Researcher: A protein that holds single-stranded DNA offers a partner an awkward mixture: exposed aromatic rings and charged side chains, spread across open strands. How does a small helical binder cover the greasy parts while satisfying the polar ones? The target here is a bacterial single-stranded DNA-binding protein.

Its sequence is: MGLNRVILTGNLTADPELRYTQTGQARTRFNIAVDRQYRDREGKLQRETTFVPIVVWGPQAESCANYLQKGRMVAVDGRLRIDTFETQEGERRKVVEVVAQRVEFLGPRPEGVEAEEEPIERPGPEPEPEPEEEIPF

The starting minibinder is: GNPSPYYGNPKFLEFLEPQADFYEKLVDDPEIYESYGMTREEWLADLEDYRAAIAESKAKLAAAAQ

In silico complex, binder last:
């Protein structure tokens, strides 16, 4: 039995897209830009940006859509999903998605928002004590 | 990380296009989109979101080239 956990920090590339399924479950999707710095073979400092699609389900999806916006930094704790498909030219490619278990809102809050940002774990676990309002990062 | 350059970043377009290709390729494969917890209509909604982002990215890149 393997472990599947991905922990990322990054900035939203656009406002989140919130939709409701036909059963009324909330789903929010957004992409984040994850930056890293490294030195190349010549010793020059380089910057690389990786874009990652994030999906959030349930009550946390509504929180993300209500309080996140383009540019906001988040920490995402979730699971990695990879699928392979074939292009029309016959080339096999991989597509990646992170299904968030928890999203933490980082950096300064948008103006007019109170301290009500609280990542919520996915529905389905046994009842847990209500989480603290503070984000642990 | 300033978010303003993302739609003007060619690497973002390079990320978006395969996402749209994936959604388009699998729109008639219920084994796949149902494994994501989605109906065909929901799958298409994601595709349209990626298509809109691609259009915005191309417009920004074209404007920057002027």
């Amino acid at each position: 039995m393997g472990l599947n956990r991905v922990i990322l920090t990054g900035n939203l590339t656009a406002d989140p897209e919130l939709r409701y399924t036909q059963t009324g479950q909330a789903r929010t999707r957004f992409n984040i830009a994850v930056d890293r710095q490294y030195r190349d073979r010549e010793g020059k400092l380089q910057r690389e940006t990786t874009f990652v699609p994030i999906v959030v389900w349930g009550p946390q999806a509504e929180s993300c859509a209500n309080y996140l916006q383009k540019g906001r930094m988040v920490a995402v704790d979730g699971r990695l999903r990879i699928d392979t498909f074939e292009t029309q030219e016959g080339e096999r490619r991989k597509v990646v998605e992170v299904v968030a278990q928890r999203v933490e809102f980082l950096g300064p809050r948008p103006e007019g928002v109170e301290a009500e940002e609280e990542p919520i774990e996915r529905p389905g676990p046994e009842p847990e004590p209500e989480p603290e309002e503070e984000i642990p990062f | 990380g300033n978010p303003s350059p993302y739609y003007g970043n060619p690497k973002f377009l390079e990320f978006l296009e395969p996402q749209a290709d994936f959604y388009e390729k699998l729109v008639d494969d219920p084994e796949i989109y149902e494994s994501y917890g989605m109906t065909r209509e929901e799958w298409l909604a994601d595709l349209e979101d990626y298509r809109a982002a691609i259009a915005e990215s191309k417009a920004k890149l074209a404007a920057a080239a002027q």

Modeller: Every structure and every effect on binding here comes from computational prediction, and none is measured. Each trial makes one mutation in the binder and compares it with the reference, the best design so far.

Researcher: What's the effect of F15I on binding?

Modeller: Negative, by prediction. F15, in the binder's second helix, lies against the target's N31, F51 and P53, and isoleucine keeps only P53. Nearby binder residues pick up the other two, but the binder's S35 loses its hydrogen bonds to target R81. The shorter, branched side chain probably cannot span the patch.

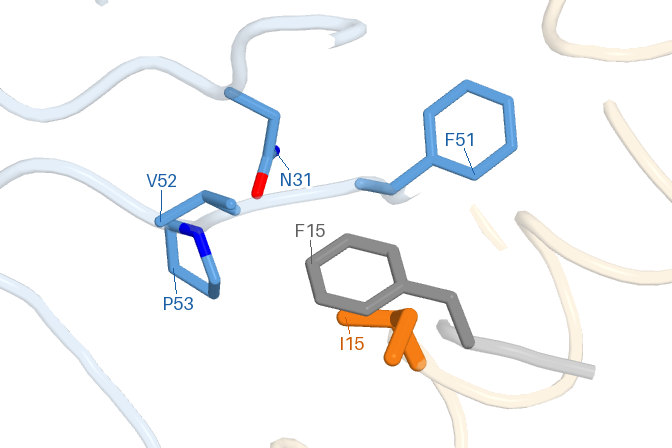
F15I beside target N31, F51 and P53, with the old side chain gray, the new one orange and target residues blue. The close-ups each come from a single predicted structure, whose polar contacts are dashed; the text goes by what most predictions agree on, which may be fewer bonds.

Researcher: Q19L: keep or toss?

Modeller: Toss; predicted binding worsens sharply. Q19, also in the second helix, only grazes the target's P53, V95 and V96, yet with leucine the binder has no reliable placement. Such light contacts don't explain so large a loss.

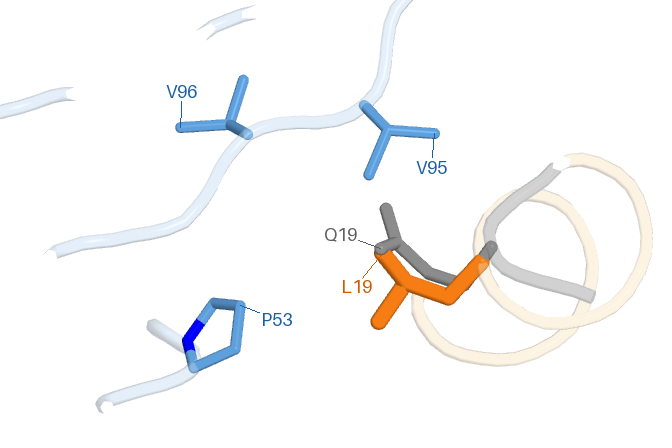
Q19L beside target P53, V95 and V96.

Researcher: Does F22Y retain, exceed or fall short of the reference's binding?

Modeller: It is predicted to fall far short. F22, further along that helix, rests on the target's D83, F85 and V95, and the tyrosine variant finds no dependable fit. The added hydroxyl may lack room or a hydrogen-bonding partner.

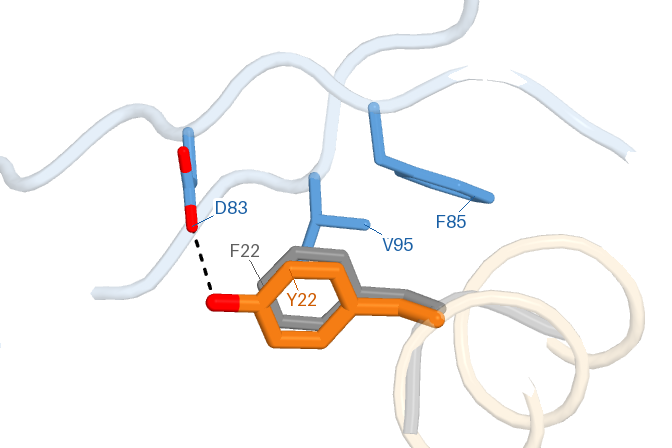
F22Y beside target D83, F85 and V95.

Researcher: Does F15Y leave binding unchanged?

Modeller: No, modelled binding drops steeply, and the docking becomes uncertain. Tyrosine still offers a ring to the target's N31, F51 and P53, so being aromatic seems insufficient when the ring carries a polar tip.

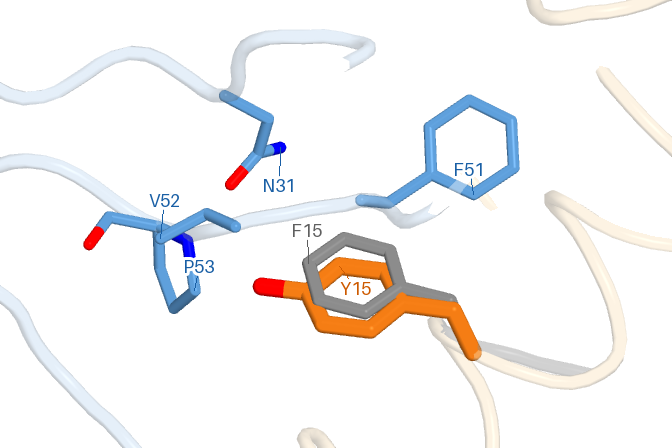
F15Y, overlaid on the reference pose, with target N31, F51 and P53.

Researcher: What does F15L do to binding?

Modeller: The predicted effect is negative, strongly so. Leucine is hydrophobic but lacks the flat face that phenylalanine presents to the target's F51 and P53, and no convincing complex emerges. Shape apparently matters, though why leucine fares worse than isoleucine is unclear.

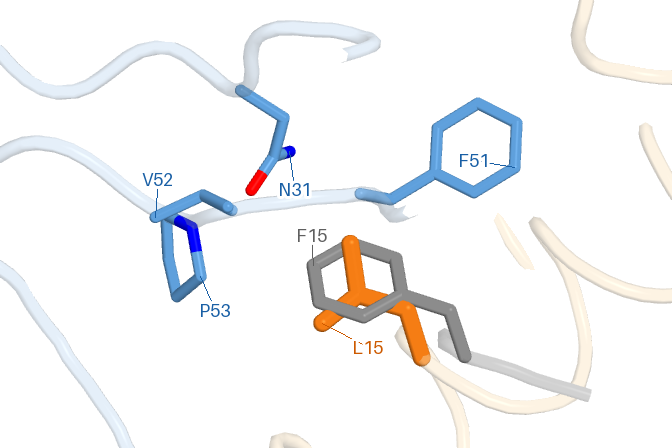
F15L beside target N31, F51 and P53.

Researcher: Keep or toss Y36Q?

Modeller: Toss; computed binding is far worse. Y36, in the third helix, packs against the target's R81, D83 and E97 and hydrogen-bonds to D83. Glutamine leaves the binder's position unresolved. It can form hydrogen bonds too, but presumably cannot replace the ring's broad surface.

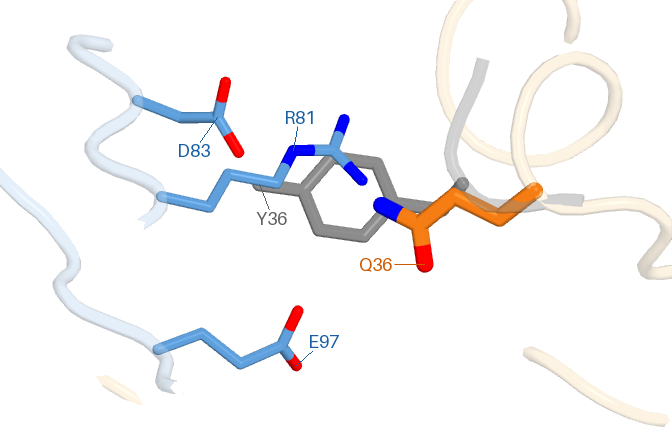
Y36Q beside target R81, D83 and E97.

Researcher: Does E42Q match, beat or trail the reference?

Modeller: It trails by a wide margin in predicted binding. E42, in the fourth helix, touches the target's T21 and hydrogen-bonds to the backbone of its Q22. With glutamine, the binder cannot be placed confidently. The two side chains are similar in size, which points to the lost charge.

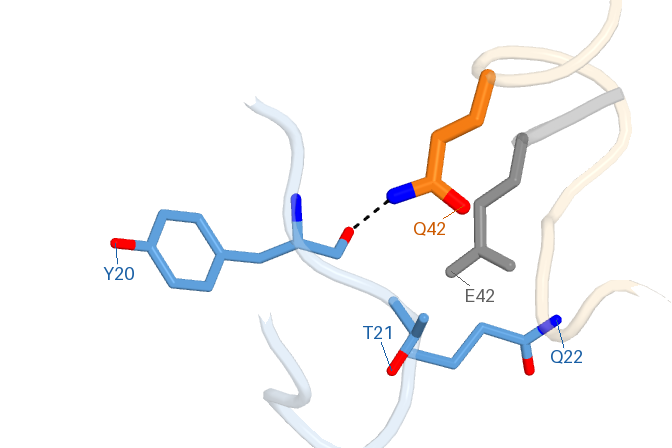
E42Q beside target Y20, T21 and Q22.

Researcher: Is binding the same with F15N?

Modeller: No, it is expected to fall a long way. A small polar amide replaces the ring on the target's N31, F51 and P53, and no clear binding arrangement remains. All four replacements suggest that this patch suits a flat, wholly nonpolar side chain.

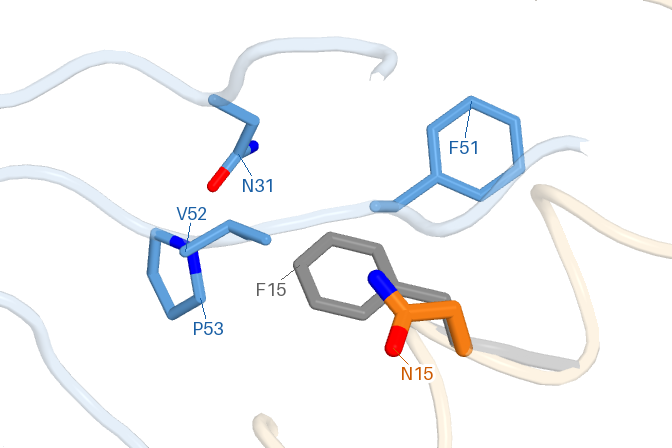
F15N, overlaid on the reference pose, with target N31, F51 and P53.

Researcher: What's the effect of Y6H?

Modeller: Strongly negative in the prediction. Y6, in the first helix, covers the target's T13, A33 and F51. With histidine the docking is doubtful, perhaps because a smaller, more polar ring covers that largely nonpolar surface poorly.

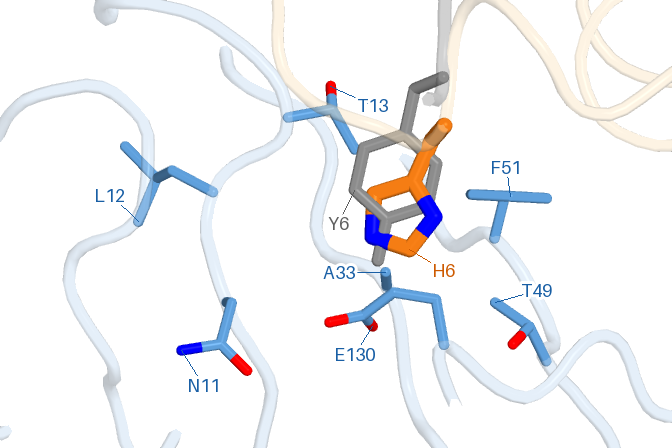
Y6H beside target T13, A33 and F51.

Researcher: F12D: keep or toss, binding-wise?

Modeller: Toss; modelled binding is much worse, with no trustworthy placement. F12, in the second helix, shares the target's T13 and F51 with the binder's Y6. Aspartate would remove that packing and put a charge where shedding water is probably costly.

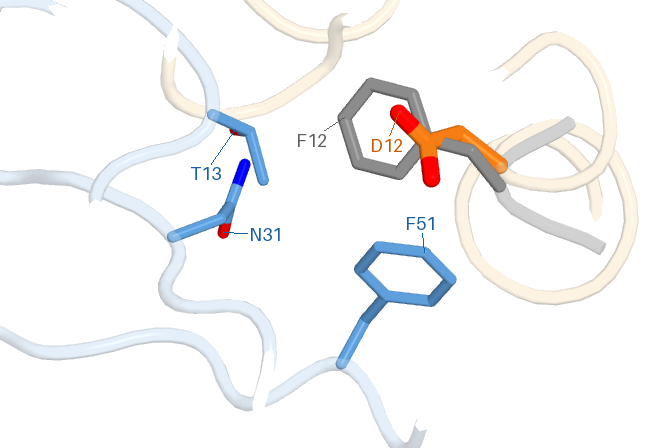
F12D, overlaid on the reference pose, with target T13, N31 and F51.

Researcher: Does Y7L retain the reference's binding, exceed it or fall short?

Modeller: It falls short, as computed. Y7, in the first helix, leans on the target's A14, whereas leucine makes no lasting contact. The binder's Y36 gains a hydrogen bond to target R81, apparently too little to offset the lost reach.

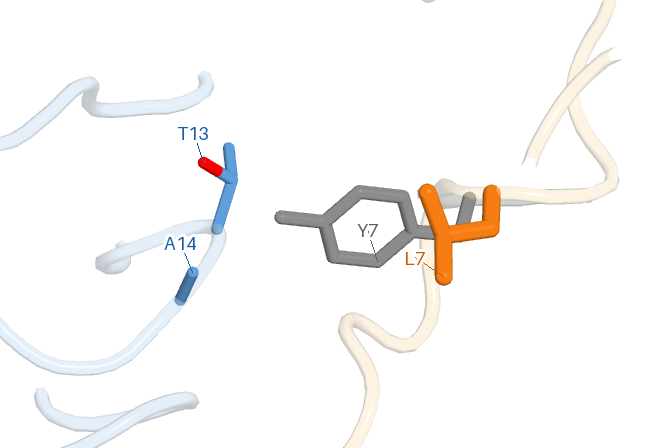
Y7L beside target T13 and A14.

Researcher: Does F12N leave binding unchanged?

Modeller: No, predicted binding goes far down. Without the ring on the target's T13 and F51, the complex is again ill-defined. Asparagine is neutral, so aspartate's charge is unlikely to be the whole problem; lost hydrophobic packing fits both results.

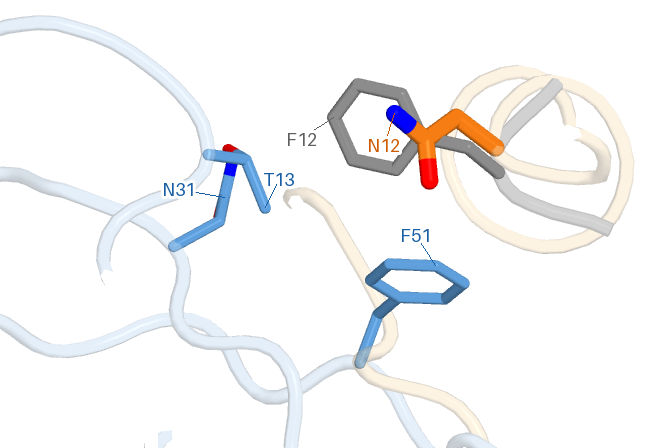
F12N, overlaid on the reference pose, with target T13, N31 and F51.

Researcher: And the effect of T39S?

Modeller: Positive, by prediction, so S39 joins the reference. T39, in the loop before the fourth helix, packs against the target's Q22. Serine, a methyl group smaller, only brushes it, while the binder's D46 gains a salt bridge to target R19. Trimming the loop residue may let the neighbouring helix settle more favorably.

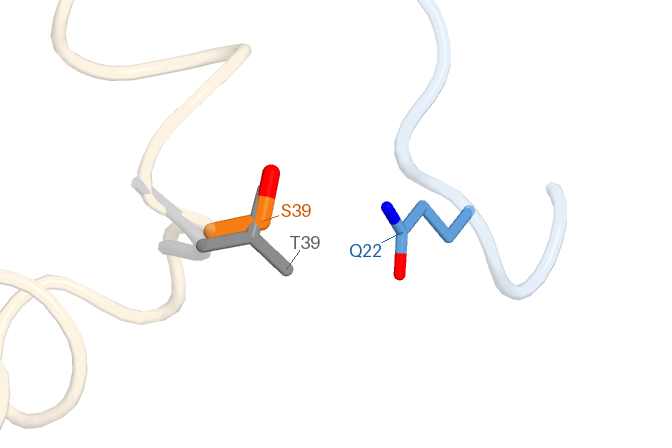
T39S beside target Q22.

Researcher: F22Y on this new reference: keep or toss?

Modeller: Toss; expected binding is again far worse. Phenylalanine's fit on the target's D83, F85 and V95 gives way to an uncertain placement. The loop change evidently does nothing to accommodate the hydroxyl.

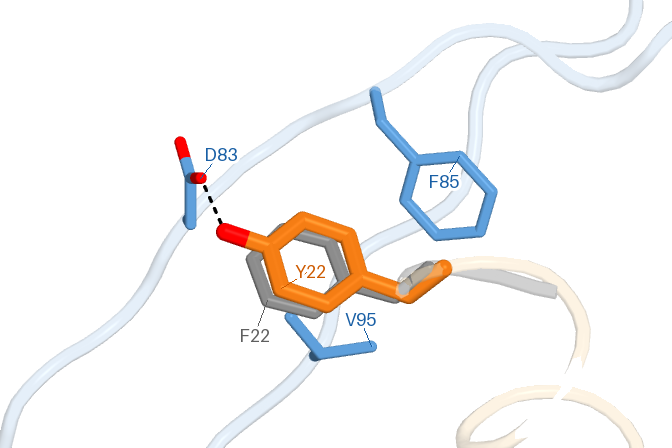
F22Y in the S39 design, beside target D83, F85 and V95.

Researcher: Does K25R retain, exceed or fall short of the reference's binding?

Modeller: It exceeds it in the prediction, making T39S+K25R the reference. K25, in the second helix, contacts only the target's F85. Arginine keeps that contact, reaches the target's T87 and Q88, and hydrogen-bonds to the backbone of its E86. The longer side chain, with a flat tip rich in hydrogen-bond donors, plausibly suits this stretch of strand. The gain comes even though binder D46 loses its bridge to target R19.

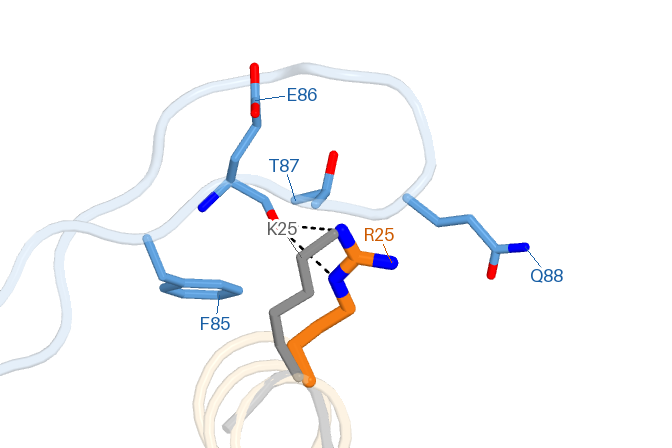
K25R beside target F85, E86, T87 and Q88.

Researcher: Does N2G leave binding as it is?

Modeller: Yes, modelled binding is about the same, and the reference keeps N2. This residue, in the binder's opening loop, has no persistent contact with the target. Glycine makes a backbone hydrogen bond to target K70, but a bond at a flexible end may be worth little.

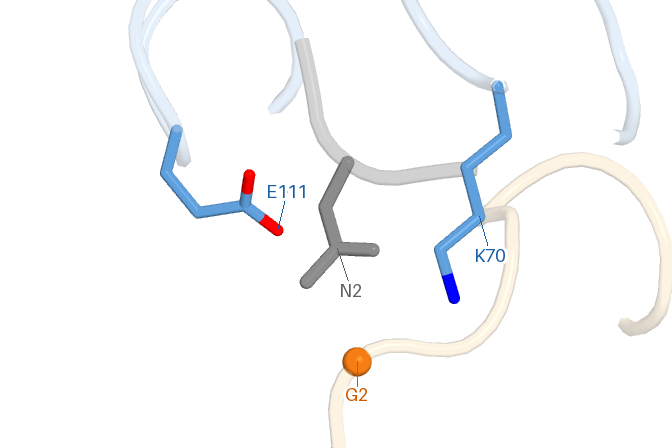
N2G, with the old binder overlaid on the new pose, near target K70 and E111.

Researcher: What's the effect of E42D?

Modeller: Roughly neutral for predicted binding, so E42 stays. The shorter aspartate still touches the target's T21 but loses the hydrogen bond to its Q22 backbone. Taken with E42Q, this suggests that the negative charge matters more than that bond, although no salt bridge at this position explains why.

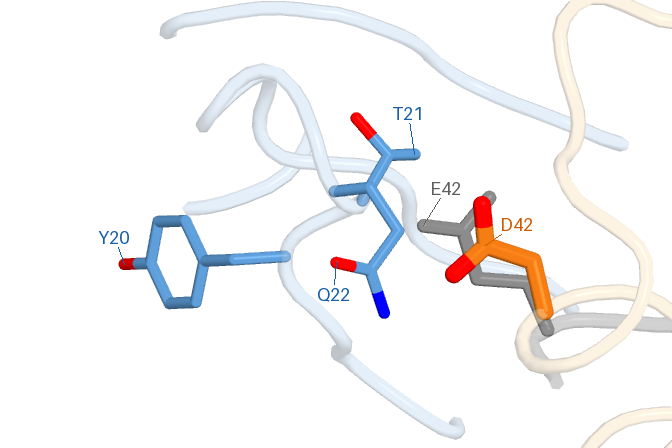
E42D beside target Y20, T21 and Q22.

Researcher: Which design comes out best overall?

Modeller: T39S+K25R. Its predicted binding is far better than the starting design's, and its interface is modelled with confidence.

Its sequence is: GNPSPYYGNPKFLEFLEPQADFYERLVDDPEIYESYGMSREEWLADLEDYRAAIAESKAKLAAAAQ

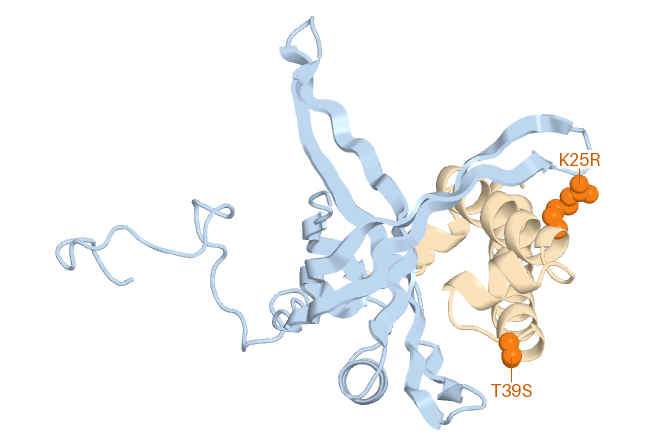
The final complex, with the target pale blue, the binder pale orange and the side chains changed by T39S+K25R as orange spheres.

Researcher: So what does this target want from a binder?

Modeller: The predictions favor aromatic packing around the target's F51 and F85. The binder's Y6, F12 and F15 gather around the first. Its F22 meets the second, alongside an arginine at 25 that reaches the target's backbone. The binder's Y36 supplies both a ring and hydrogen bonds to the target's R81 and D83.

On the polar side, the predictions favor an acidic residue at binder position 42 and serine over threonine at 39. The binder's D46 and D49 pair with the target's cluster of R19, R27 and R29, while binder S35 and Y50 add hydrogen bonds, though no trial tests those four positions.

In the binder, the predictions argue against adding a hydroxyl to F15 or F22, putting small polar residues at 12 or 15, and trading the rings at 7 or 15 for aliphatic chains. They also disfavor histidine at 6, glutamine at 36 or 42, and leucine at 19, where sparse contact does not make a residue safe to replace.